Target, the ATP synthase epsilon chain from Kushneria: MATMQCNIVSAERNIFAGEVERVVAISVLGELGILRGHEPTLTELKPGPVRIIHDGGEEEIYFVSGGFLEVQPNMVIVLADSADRARDLDAAEAEKARDEARSALQGKNSEMDYQQALAEIEAATARLRTLSQLRNRRGNS

Starting design, a 65-residue minibinder: PSTMEEYRLLAASFKIIRQLKRLVEAVRKRMKERGGSPEIEELLDAAEEQSQEGMAEVIEEFSRR

Predicted complex (target, then binder):
């Protein structure tokens, strides 16, 4: 049984970890099917499903809102902005989280407070710089 | 070790970069409809440049692992 390690990771937690037979994801360049032994690949993912196929054919589907996929011969890592299991107990929560994110963005259609948006941009910029510093320090550790 | 912690920092970085890009796009679209100001344009340009630099940095770091 040829399997590989698969991890789906977000900023908040490790969403999935396990040995899998196949991963199918939607890259910006098209659909990719990943099996053990796949050549090293790095690609951005479109918002969409990431399908995890276990040995024996059991399938899990995660909706990711965007991310990156790294493939190594015996490991697959998905870095996700957010990921929700499509068919488990959290489906209602996943739908709710997507609706809330969509409403926040679409709230701009009715009215947007420029000062609030600028403050959010400033905060995001500061967080990005902090994360860059943290990555550098961990790389030295 | 903390390889998963490093991946979580990369994921957090990508998430923030995409949020920043979406916010910049939303504000630019609103300014196109209503007019903008040079001060806001400069802030948006700086934020976009930082998001592009951040994306390139994170992609390079991710690919080297």
């Amino acid at each position: 049984m040829a399997t590989m390690q698969c991890n789906i990771v977000s900023a908040e937690r490790n969403i999935f970890a396990g040995e899998v037979e196949r991963v199918v994801a939607i890259s910006v360049l098209g659909e990719l099917g990943i099996l053990r032994g796949h050549e090293p690949t790095l690609t951005e993912l479109k918002p969409g499903p990431v399908r995890i196929i276990h040995d024996g054919g059991e399938e899990e589907i995660y909706f990711v809102s965007g991310g990156f996929l790294e493939v190594q011969p015996n490991m697959v890592i998905v870095l996700a902005d957010s990921a929700d299991r499509a068919r488990d107990l959290d489906a209602a929560e996943a739908e709710k989280a997507r609706d809330e994110a969509r409403s926040a963005l679409q709230g701009k259609n009715s009215e947007m407070d420029y000062q609030q948006a600028l403050a959010e941009i400033e905060a995001a910029t500061a967080r990005l710089r902090t994360l860059s510093q943290l990555r550098n320090r961990r790389g030295n550790s | 070790p903390s390889t998963m912690e490093e991946y979580r920092l990369l994921a957090a970085s990508f998430k923030i970069i995409r949020q920043l890009k979406r916010l910049v796009e939303a504000v630019r679209k609103r300014m196109k409809e209503r007019g903008g100001s040079p001060e806001i344009e400069e802030l948006l340009d700086a934020a976009e440049e930082q998001s592009q630099e951040g994306m390139a940095e994170v992609i390079e770091e991710f690919s080297r692992r």

The site spanned two parts of the target. Its strands offered nonpolar L42, F68, I77 and L79, with acidic E12, E44, E70 and D81 nearby. Its helical region offered I121, A124, L128 and L131, flanked by arginines. The binder met both parts with two helices, helix 1 making most of the contacts. All structures here were computed, so every effect on binding is a prediction rather than a measurement.

The bottom line on K15N, in binder helix 1, was poorer predicted binding than the start. K15 had formed a salt bridge with target E12 and rested against target D81. The mutant could not be placed reliably, but a short, neutral asparagine probably could not replace that charge pairing.

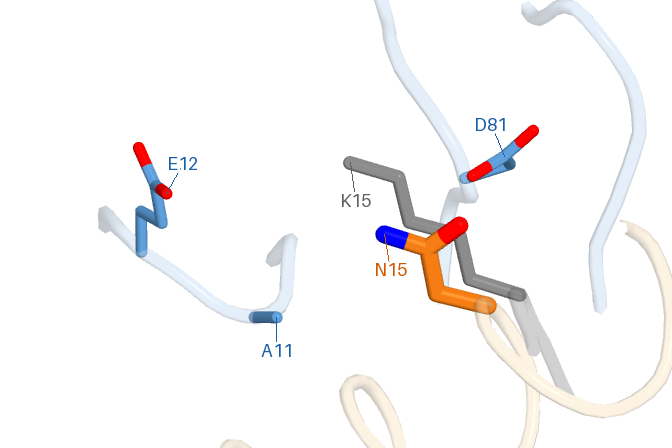
K15N near target A11, E12 and D81, with the old side chain gray, the new one orange and target residues blue. Dashes in these pictures mark polar contacts in a single prediction; a bond that most other predictions lack is treated as absent in the text.

For the L9K and I16A mutant, the interface was predicted to bind worse. In helix 1, L9 had lain against target L134, R135 and R138, and I16 against target A124, R127 and L128. No dependable pose emerged. Either placing a positive charge near arginines or shrinking a nonpolar side chain could have been responsible.

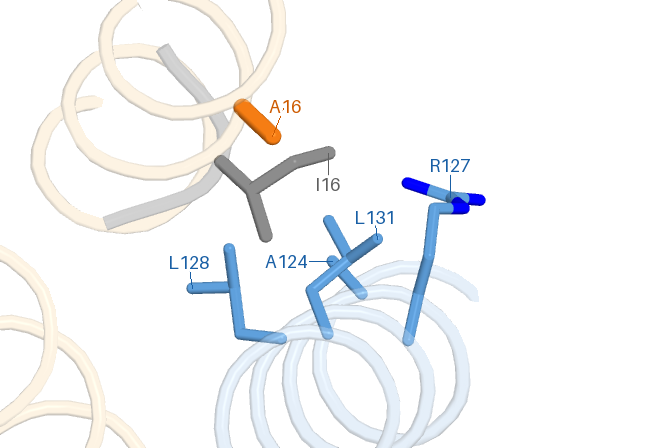
I16A beside target A124, R127, L128 and L131.

When A11G and F62D were introduced, the modelled complex was far weaker. Binder A11 had touched target S10 and L79, while F62, in helix 2, had met target L42, E70 and L79. The new geometry was uncertain. Glycine may have loosened helix 1, and aspartate may have been repelled by target E70.

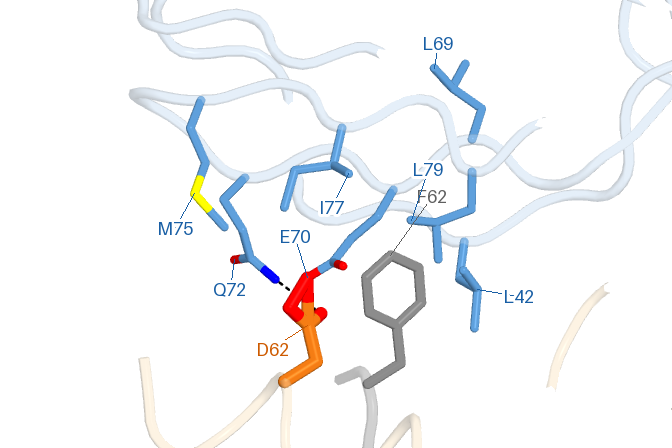
F62D with target residues including L42, E70, I77 and L79.

The verdict on S13N with K15N was far poorer predicted binding. Binder S13 had hydrogen-bonded to target R135, and K15 had paired with target E12. This mutant lacked a trustworthy pose, but its larger loss than K15N alone suggested an added cost from S13N, perhaps through extra bulk.

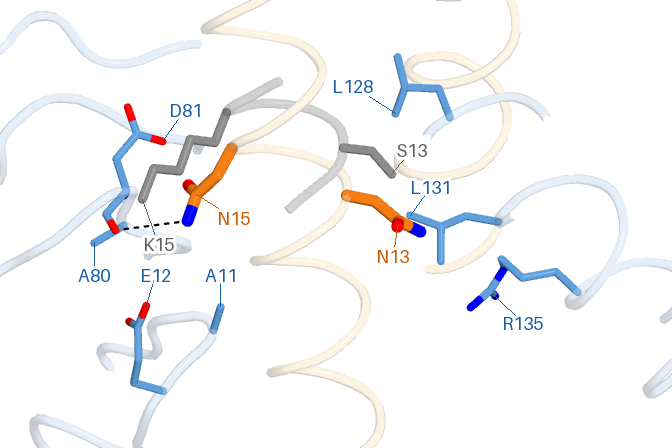
K15N and S13N with target E12, D81, L128, L131 and R135.

For R8K with F14Y, the computed interface bound worse. In helix 1, R8 had leaned on target R13, and F14 on target F68 and L79. Both edits were conservative, yet the binder found no clear placement. Losing arginine's guanidinium group or bringing a hydroxyl onto a nonpolar patch might each have mattered.

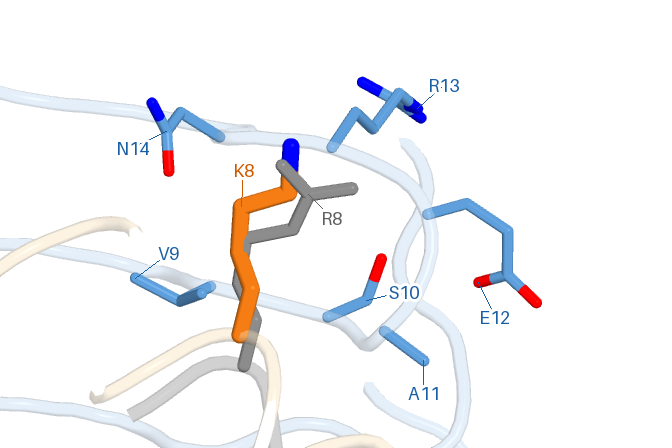
R8K alongside target V9 through N14.

When L20F and V24Y were introduced into helix 1, the predicted complex was much weaker. L20 had fitted against target I121 and A124, while V24 had only grazed I121. Two aromatic rings may have crowded the target helix, though there was no reliable pose to confirm it.

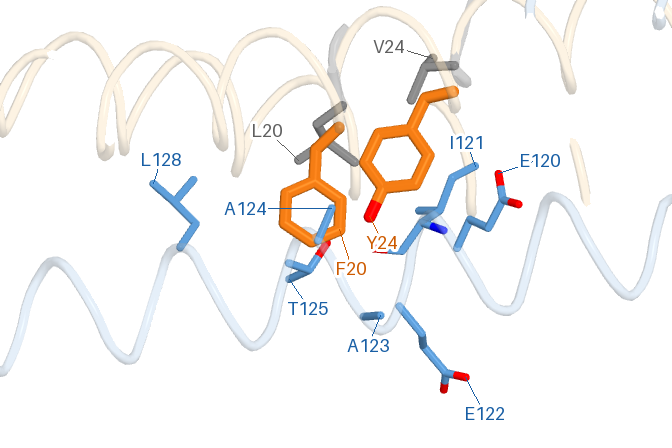
L20F and V24Y, overlaid on the earlier design's pose, near target I121, A124 and L128.

The bottom line on Q19K with G54S was improved predicted binding. Neither original residue had kept a steady contact with the target. Now K19, in helix 1, lay against target E120, and S54, in helix 2, against target L128. Elsewhere, binder F14 gained target L42 and binder R18 gained target G67, while binder Y7 lost target L79. Lysine may have suited its acidic neighbour, and serine may have filled a gap left by glycine. Their effects could not be separated, and both were carried forward in the best design so far.

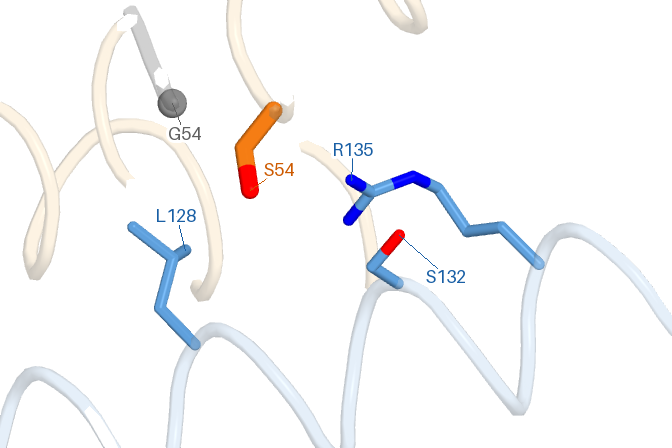
G54S near target L128, S132 and R135.

For the R8T and K21Y mutant, the interface was predicted to bind far worse than that of the best design so far. In helix 1, R8 had contacted target R13, and K21 had formed a salt bridge with target E44. Tyrosine could not supply that charge, but with two edits and an unresolved pose, the cause remained open.

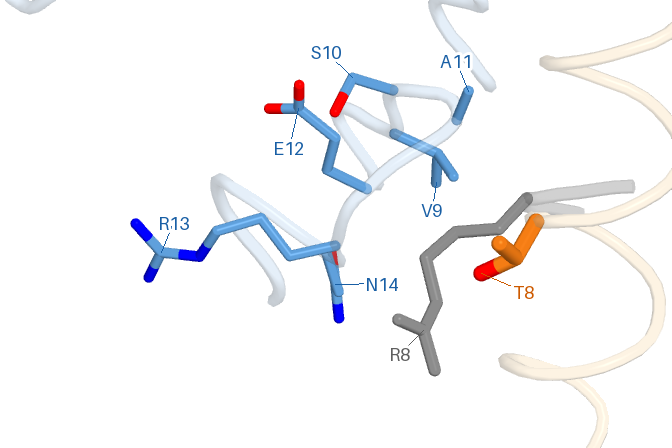
R8T alongside target V9 through N14.

When R8L was introduced alone, the modelled complex was far weaker. No convincing placement remained, and the old contact with target R13 hardly explained so large a loss. A plausible inference was that this polar edge of the site needed arginine's reach and hydrogen-bonding ability.

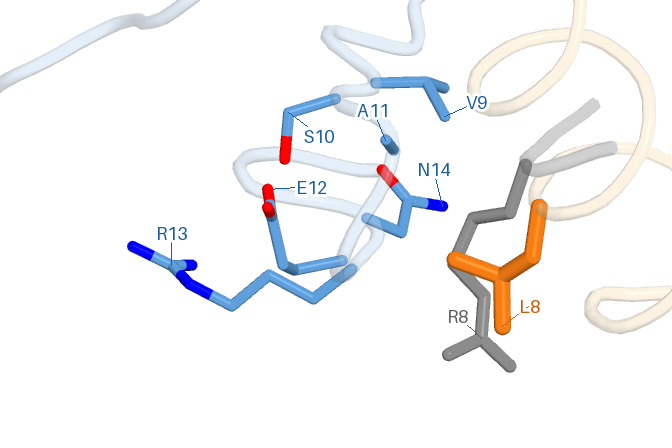
R8L alongside target V9 through N14.

The verdict on S13A with E42R was poorer predicted binding. Binder A13 gave up the hydrogen bond to target R135 and only brushed target L128, L131 and R135. Position 42, in helix 2, had no lasting target contact before or after. Binder F14 also lost target L42, and binder K19 came near the like-charged target R127. These shifts may have contributed, but neither edit could be singled out.

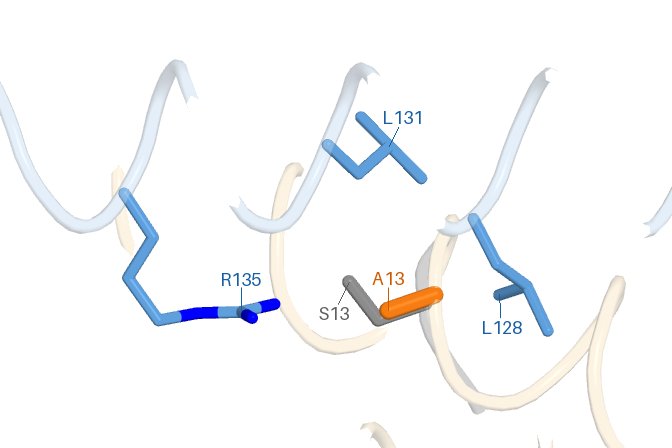
S13A beside target L128, L131 and R135.

For S13A with S54A, the computed interface bound better. Binder A13 now settled against target L131, and A54 kept serine's contact with target L128. Binder E61 gained a salt bridge to target R135, while binder E57 lost both its bridge to R135 and its hydrogen bond to target S132. Small, helix-favoring alanines plausibly suited these leucines, although S13A had also appeared in the preceding loss and could not take the credit alone. Both edits joined the best design so far.

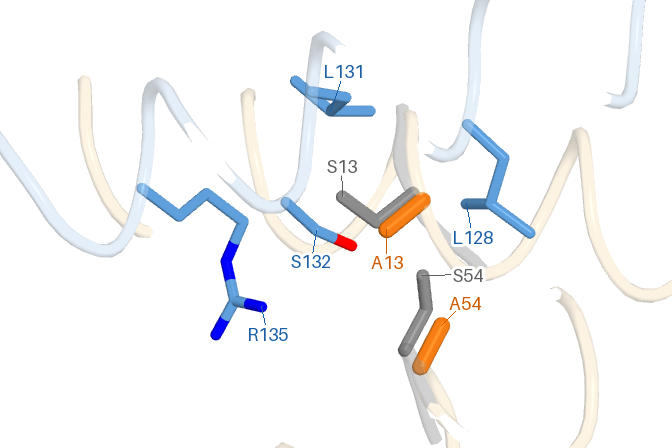
S13A and S54A with target L128, L131, S132 and R135.

When Y7F and L9F were introduced into helix 1, the predicted complex was weaker. Position 7 kept target I77 but traded target L79 for N7 and V9. Position 9 kept target L131 and R135 but lost L134, and binder A13 slipped off target L131. The lost leucine contacts may have outweighed the gains.

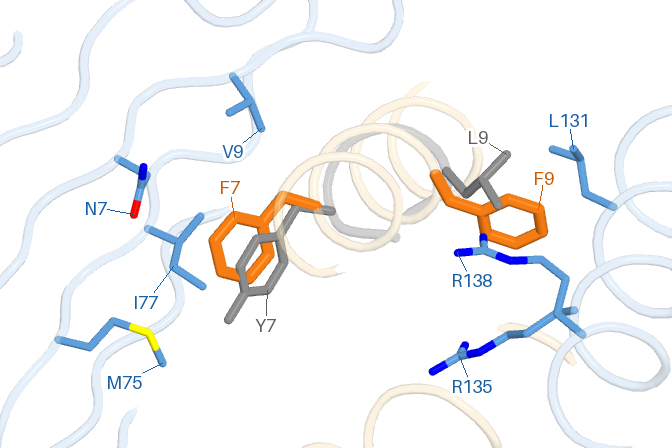
Y7F and L9F with target N7, V9, I77, L131 and R135.

The bottom line on I16K with R18F was far poorer predicted binding. In helix 1, I16 had nestled against target A124, R127 and L128. R18 had formed salt bridges with target E44 and D81 while lying along target G66 to F68. The new pose was uncertain, but adding a charge beside R127 and removing one from the acidic patch were both plausible costs.

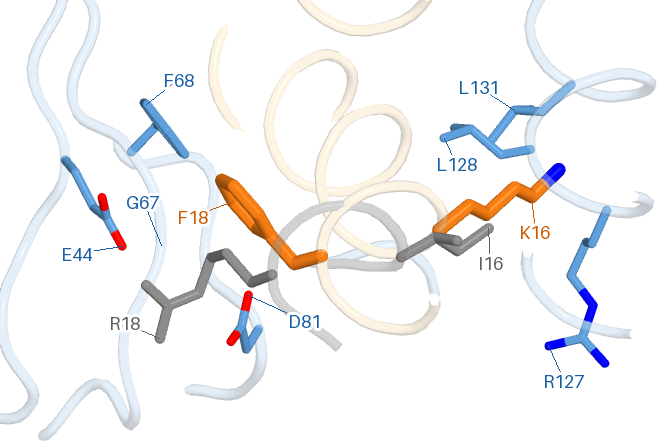
R18F and I16K, overlaid on the earlier design's pose, near target E44, F68, D81, R127 and L128.

For R8H with R18Y, the modelled interface bound far worse. In the best design so far, R8 touched target A11 and R13 and hydrogen-bonded to target N14, while R18 paired with target E44 and D81. The mutant could not be positioned with confidence. Its rings probably reproduced neither the reach nor the charge of the arginines.

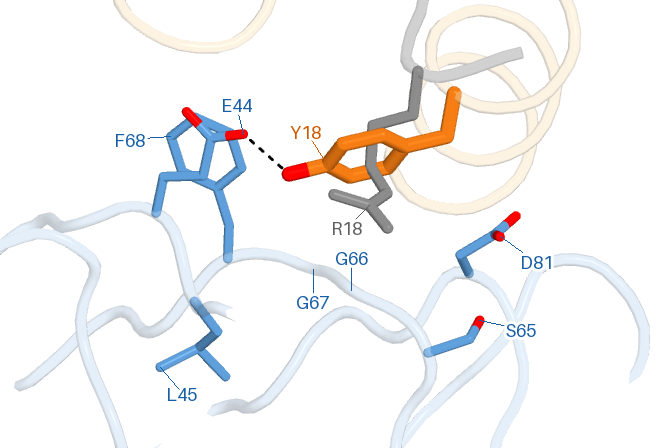
R18Y near target E44, G66, G67, F68 and D81.

When F62L was introduced into helix 2, the predicted complex was far weaker. F62 had covered target P40, T41, L42 and E70, whereas leucine met target L42, F68 and L79. Binder L10 and A11 both lost target L79, and binder L9 lost target R135. Binder F14 gained target G67 and binder E57 regained its hydrogen bond to target S132, apparently without compensating. The broad ring seemed to seat the binder in a way that leucine could not.

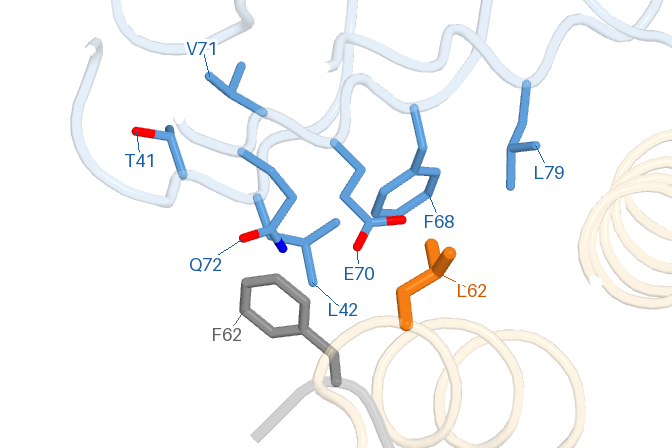
F62L with target T41, L42, F68, E70 and L79.

The verdict on S2Y was improved predicted binding, and the edit was kept. In the binder's opening loop, serine had made no stable target contact, and tyrosine only skimmed target R135. Binder K21 also lost its salt bridge to target E44. The contacts did not explain the gain.

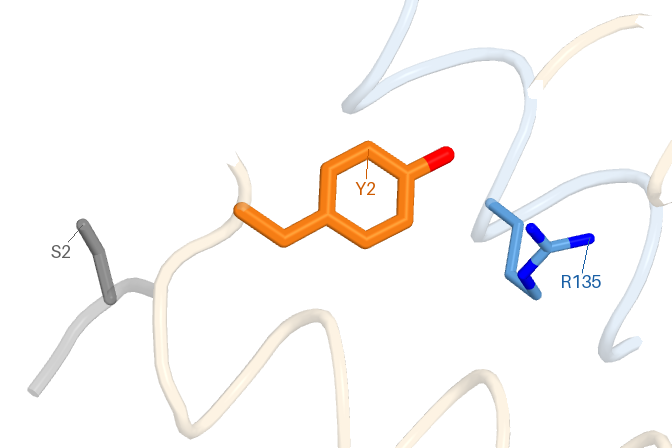
S2Y near target R135, with the old binder overlaid on the new pose.

The overall best design carried S2Y, S13A, Q19K and G54A, the last by way of serine, and was predicted to bind far better than the start.

Its sequence: PYTMEEYRLLAAAFKIIRKLKRLVEAVRKRMKERGGSPEIEELLDAAEEQSQEAMAEVIEEFSRR

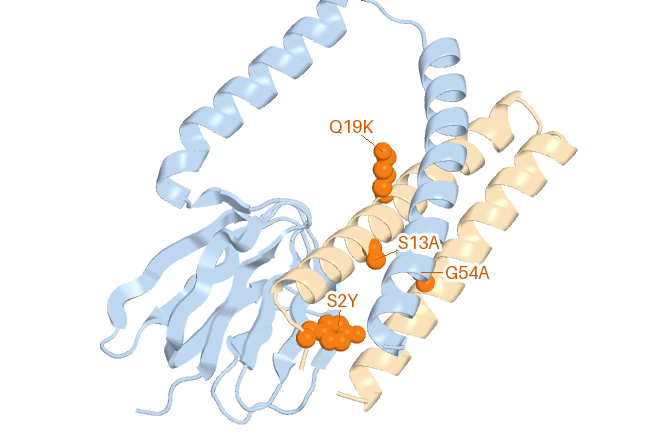
The whole final complex, with the target pale blue, the binder pale orange and side chains that differ from the start as orange spheres.

Against this target, the predictions favored a closely fitted nonpolar face bordered by long, basic side chains. Single edits gave the clearest support for binder R8 beside target R13 and N14, binder K15 opposite target E12, and binder F62 over target L42. They also favored tyrosine at binder position 2, for unclear reasons. Paired edits pointed less directly to binder R18 between target E44 and D81, F14 on the target's strands, aliphatic L9, I16 and L20 along its helical region, and alanines at binder positions 13 and 54. The changes to avoid, on these predictions, were removing the basic side chains, putting charges or larger rings in place of the aliphatic ones, and shrinking F62.